The target is a winged helix-turn-helix transcriptional regulator from Candidatus Faecousia sp., possibly just one domain of the protein, and the starting design is a 121-residue nanobody that sits against a mostly helical surface. All the structures here are computer models, and every effect on binding is a prediction drawn from them rather than a measurement.

Target sequence: MTQSKFGVCPLFTFEKIISGKWMLPVLHRVEQNDGIRFGALLRCFPEITKATLTKQLRKLERVGFVSRTEREGYPRNVEYHLTAVGQEFLRVFSKVEDWCEIYLSDKAERQAKASSQQEGT

Starting nanobody: QVQLQESGGGLVQPGGSLRLSCAASGRNVSRFDYSWFRQAPGKEREFVAVAKKVLGRTFYADSVQGRFTVSRDDAKNTVYLQMNSLKPEDTAVYYCAILRVYLYGMYDEYWGQGTQVTVSS

Residues are numbered sequentially along each chain, without an antibody numbering scheme. The nanobody's CDR3 loop lies across the target stretch from S19 to R29 and reaches F45. CDR2 meets an acid-rich helix around target D98, E101 and I102, while CDR1 and the start of the framework gather near target E31 and Q32. Each candidate is built on the best design so far, which we'll call the parent.

The first candidate is Y102P, in CDR3, where the tyrosine rests against target L24, P25 and H28. When it comes to this change, predicted binding gets much worse. No reliable pose emerges, so there are no new contacts to inspect. Proline removes the aromatic ring and restricts the backbone, and either could unsettle the loop.

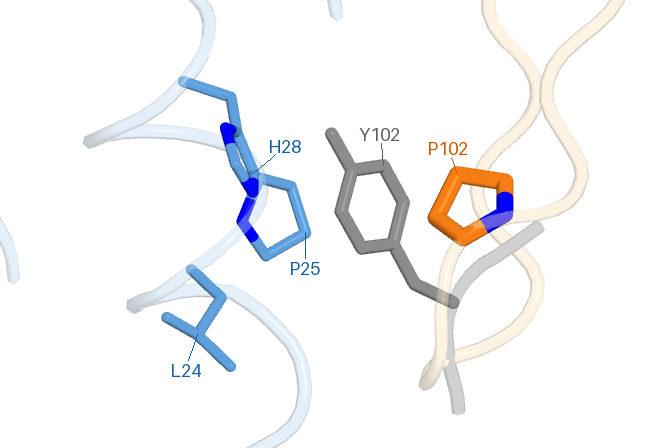
Y102P beside target L24, P25 and H28, with the old side chain in gray, the new one in orange and target residues in blue. The close-ups each come from a single predicted structure, whose polar contacts are dashed; only those that persist from model to model count as bonds in the text.

Farther along CDR3, M106G replaces a methionine that touches target K21, W22, P25 and F45. Within the binder, this change decreases predicted affinity for the target. The candidate's placement is uncertain. Glycine has no side chain to pack with and gives the backbone extra freedom, which may make the loop harder to hold in shape.

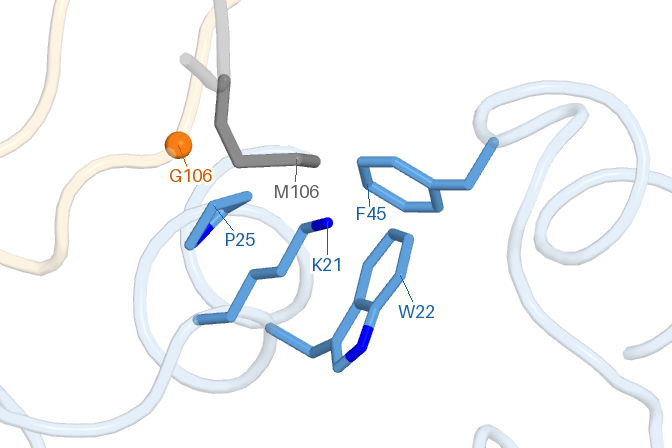
M106G laid onto the parent's pose, with target K21, W22, P25 and F45.

R27L changes a CDR1 arginine that hydrogen-bonds to target Q87 and, through its backbone, to target Q32. Judged against the parent, it is expected to weaken binding. Again there is no dependable pose. A shorter, purely hydrocarbon side chain plausibly suits these polar neighbors less well than arginine does.

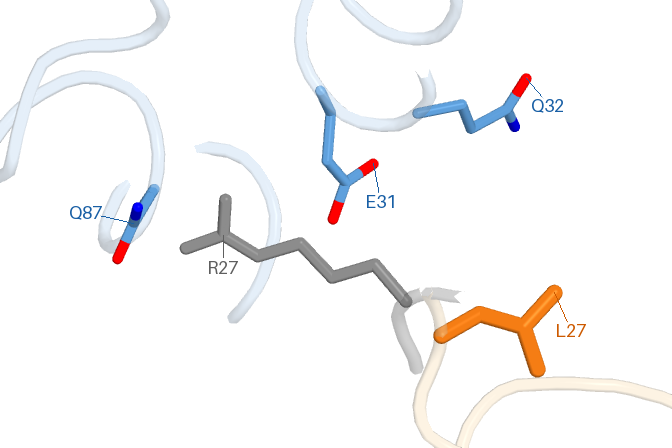
R27L with target E31, Q32 and Q87.

Y102F takes only the hydroxyl off the tyrosine that lies on target L24, P25 and H28. With this change, predicted binding stays about where it was. The phenylalanine still meets P25 and H28, though no longer L24. The ring seems to matter more than the hydroxyl, and the parent keeps its tyrosine.

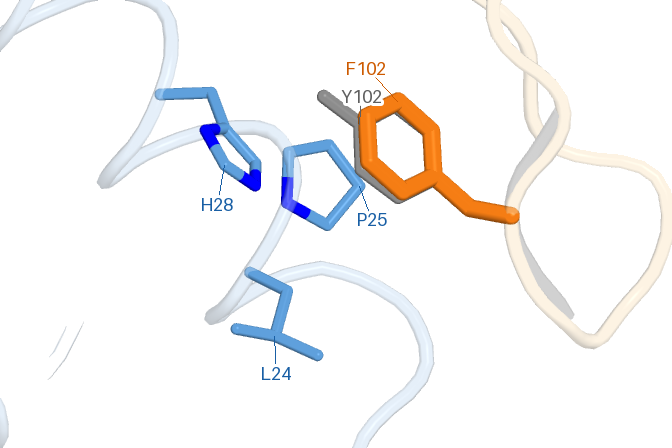
Y102F with target L24, P25 and H28.

Back in CDR1, F32N replaces a phenylalanine that only grazes target Q32. The change increases the binder's predicted affinity. The asparagine has no lasting contact with the target, but new contacts appear elsewhere: binder R31 packs against target R91, binder K53 against target D98, and binder Y102 gains a hydrogen bond to target H28. The effect looks indirect, perhaps because removing a bulky ring lets the loops settle differently. F32N is carried forward.

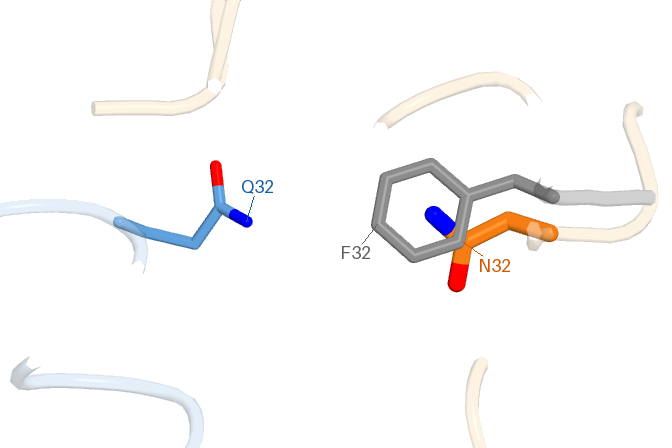
F32N with target Q32.

Next door, D33Y replaces an aspartate whose negative charge sits close to that of target E101. Compared with the parent, now carrying F32N, it gives weaker predicted binding. The tyrosine does hydrogen-bond to E101, and CDR3 picks up packing on target S19, L24 and F93. However, binder R31 loses its salt bridge with target E31 and its contact with R91, and binder K53 comes off target D98. Relieving an apparent repulsion may cost more than it gains when the larger side chain disturbs its neighbors.

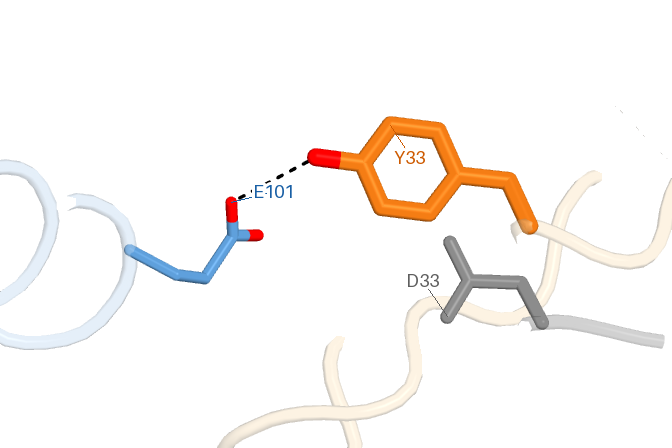
D33Y with target E101.

D108G removes the CDR3 aspartate that forms a salt bridge with target R29. Here predicted binding gets far worse. The candidate cannot be placed with any confidence. Losing the charge pair is a likely cause, although glycine's flexibility could also contribute.

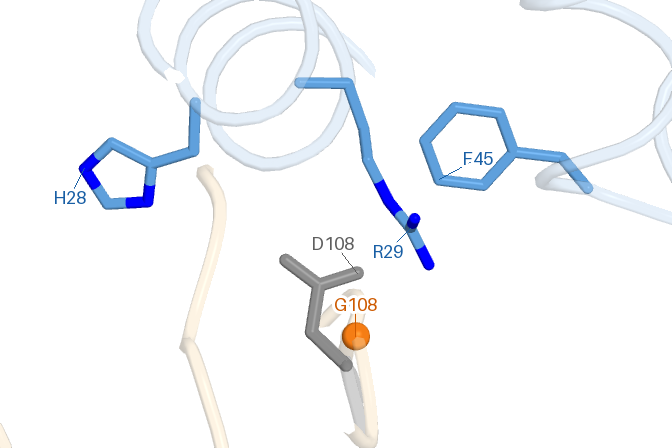
D108G laid onto the parent's pose, with target H28, R29 and F45.

M106G now returns in the F32N background, where the methionine still lies against target K21, W22, P25 and F45. The change sharply decreases predicted affinity. This time there is a pose to read, and the glycine makes no steady contact in it. Binder R31, Y102 and L103 find new partners in the target's L90 backbone, Q32 and F93, respectively. Meanwhile binder V2 and R27 lose their contacts with target Q32, and R31 leaves target R91. Such scattered differences suggest that a loosened CDR3 shifts how the whole nanobody sits.

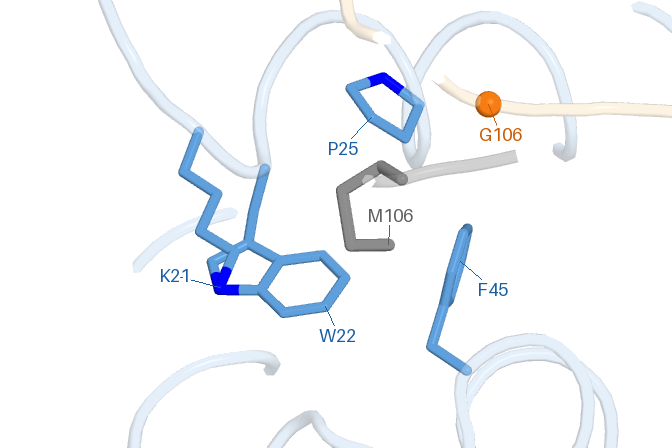
M106G with target K21, W22, P25 and F45.

Y102W puts a larger ring in place of the tyrosine, which in this parent both packs on target L24, P25 and H28 and hydrogen-bonds to H28. Judged against the parent, it makes little difference to predicted binding. Tryptophan keeps the packing but not the hydrogen bond. Binder Y110 now bonds to target H28 and binder Y104 packs on target S19, while binder R100 stops packing on H28. The site appears to accept aromatic rings of different sizes, and the tyrosine stays.

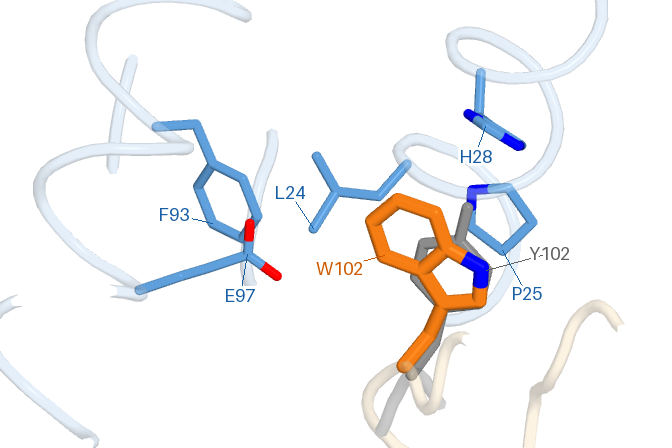
Y102W with target L24, P25, H28, F93 and E97.

In CDR2, L55I swaps a leucine that leans on target I102 for its isomer. With this swap, predicted binding gets worse. The isoleucine touches target E101 and S105 instead. Binder Y104 gains packing on target S19, but binder R31 loses target E31 and R91, and binder K53 loses target D98. Isoleucine branches closer to the backbone, and that shape may keep it from reaching I102 without moving the loop.

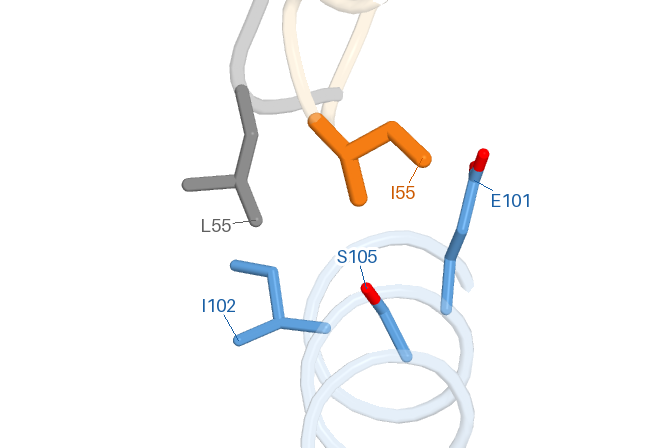
L55I with target E101, I102 and S105.

R27I revisits the CDR1 arginine, which now lies along target E31 and keeps its backbone hydrogen bond to target Q32. The change greatly decreases the binder's predicted affinity. Isoleucine packs on Q32, as does binder Y110, but the backbone bond is gone. So are the hydrogen bond from binder N28 to target E31 and the packing of binder R31 on target R91 and K53 on D98. Taken with R27L, this suggests that a branched hydrophobic residue is a poor substitute for a long, charged one at this polar edge.

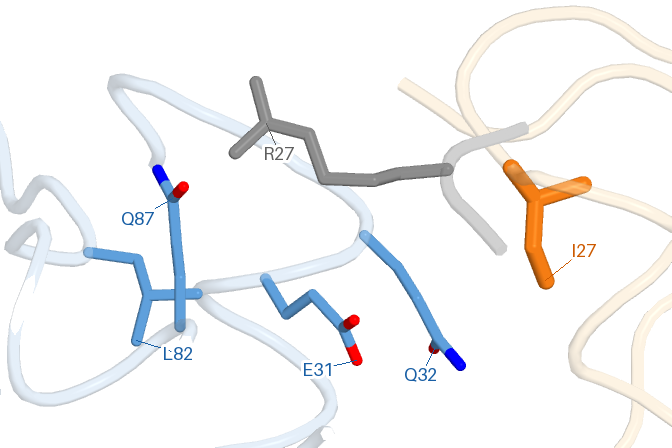
R27I with target E31, Q32, L82 and Q87.

L55R tries an arginine in place of the leucine that touches target I102. Set against the parent, it confers improved predicted binding. The arginine keeps the I102 contact and adds a salt bridge with target D106. Its long stem can apparently do the leucine's packing while its charged tip reaches an acid one helical turn away. L55R joins F32N in the parent.

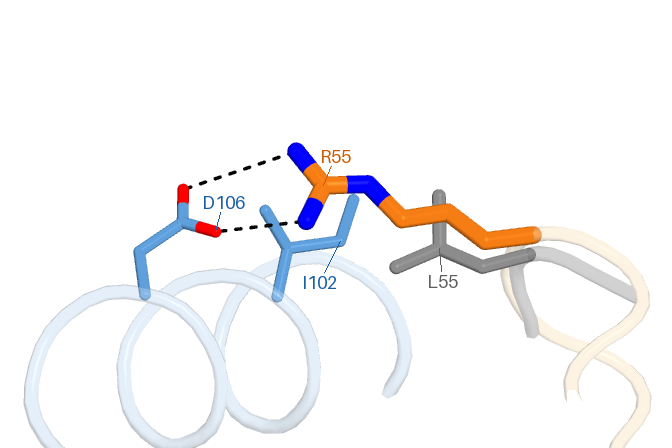
L55R with target I102 and D106.

N28D turns the CDR1 asparagine that hydrogen-bonds to target E31 into an aspartate. For this candidate, predicted binding gets worse. The shape is nearly the same, but a negative charge now faces the glutamate in place of a hydrogen-bond donor, so repulsion is the likely explanation. Binder R31 also loses its packing on target R91, and binder K53 loses a hydrogen bond to target S94.

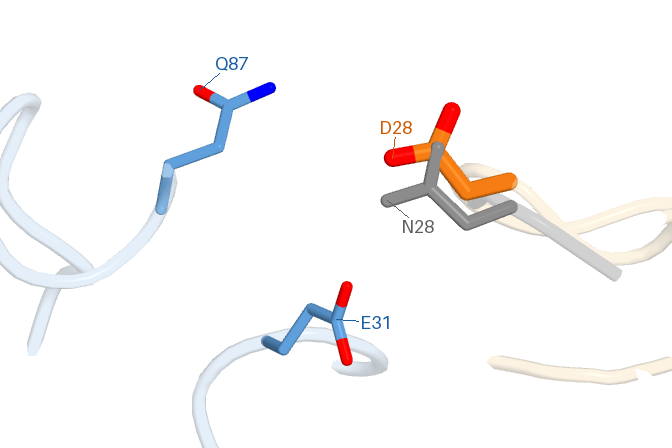
N28D with target E31 and Q87.

M106A trims the methionine on target K21, W22, P25 and F45 down to a methyl group. Within the binder, this change increases predicted affinity. Alanine touches only K21. Binder Y104 trades its hydrogen bond to the backbone of target S19 for one from its own backbone to target K21, and binder Y110 packs against target R29. Methionine's bulk therefore seems dispensable, and the glycine results may owe more to flexibility than to lost packing. Alanine could keep the backbone in order while letting neighbors settle closer, though glycine was tried in earlier parents. M106A is carried forward.

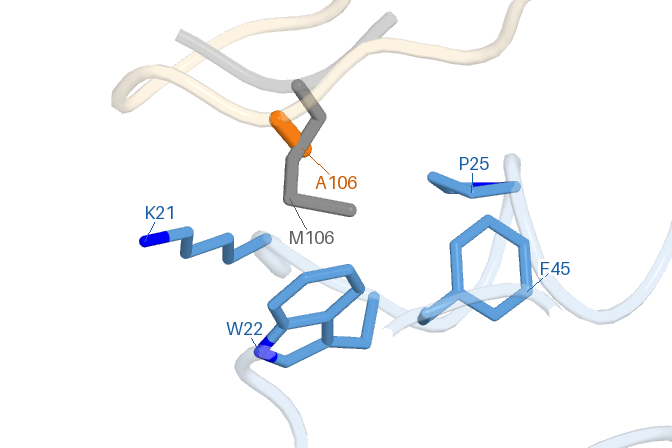
M106A with target K21, W22, P25 and F45.

Y102D puts an aspartate where the tyrosine covers target L24, P25 and H28 and hydrogen-bonds to H28. Judged against the parent, it confers much weaker predicted binding. No trustworthy pose results. A short, charged side chain is probably a poor fit for this largely nonpolar patch, and at this position only the aromatic replacements have held their ground.

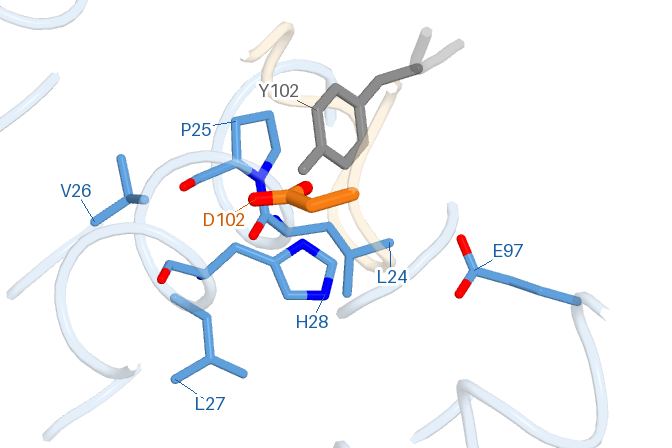
Y102D laid onto the parent's pose, with target L24, P25, V26, L27, H28 and E97.

The best design overall is F32N/L55R/M106A. It is predicted to bind far better than the starting nanobody, with moderate confidence in its modelled interface.

Final nanobody: QVQLQESGGGLVQPGGSLRLSCAASGRNVSRNDYSWFRQAPGKEREFVAVAKKVRGRTFYADSVQGRFTVSRDDAKNTVYLQMNSLKPEDTAVYYCAILRVYLYGAYDEYWGQGTQVTVSS

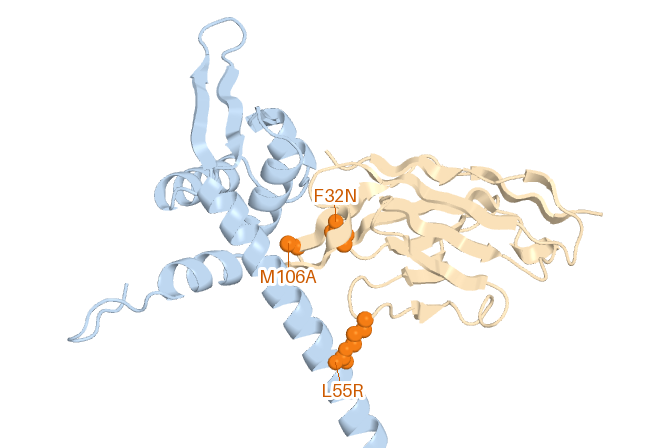
The final complex, with the target in pale blue, the binder in pale orange and the side chains that differ from the start as orange spheres.

For this target, the predictions favor an aromatic ring at binder position 102 over target P25 and H28, with tyrosine, phenylalanine and tryptophan about equal, and an aspartate at 108 to pair with target R29. At 106 they favor alanine, small but less flexible than glycine. Along the acidic helix they favor arginine at binder 55, which both packs on target I102 and pairs with D106. Binder K52, K53 and R100 also meet acids there in the final model, though they were never varied. In CDR1, the preferred residues are arginine at 27, a neutral hydrogen-bond donor at 28 facing target E31, and asparagine rather than phenylalanine at 32.

The predictions argue against proline or aspartate at binder 102, glycine at 106 or 108, leucine or isoleucine at 27, a negative charge at 28, tyrosine at 33 and isoleucine at 55. They also tend to favor designs that keep binder R31 against target R91 and binder K53 against target D98, so a new contact is best weighed against whatever it displaces.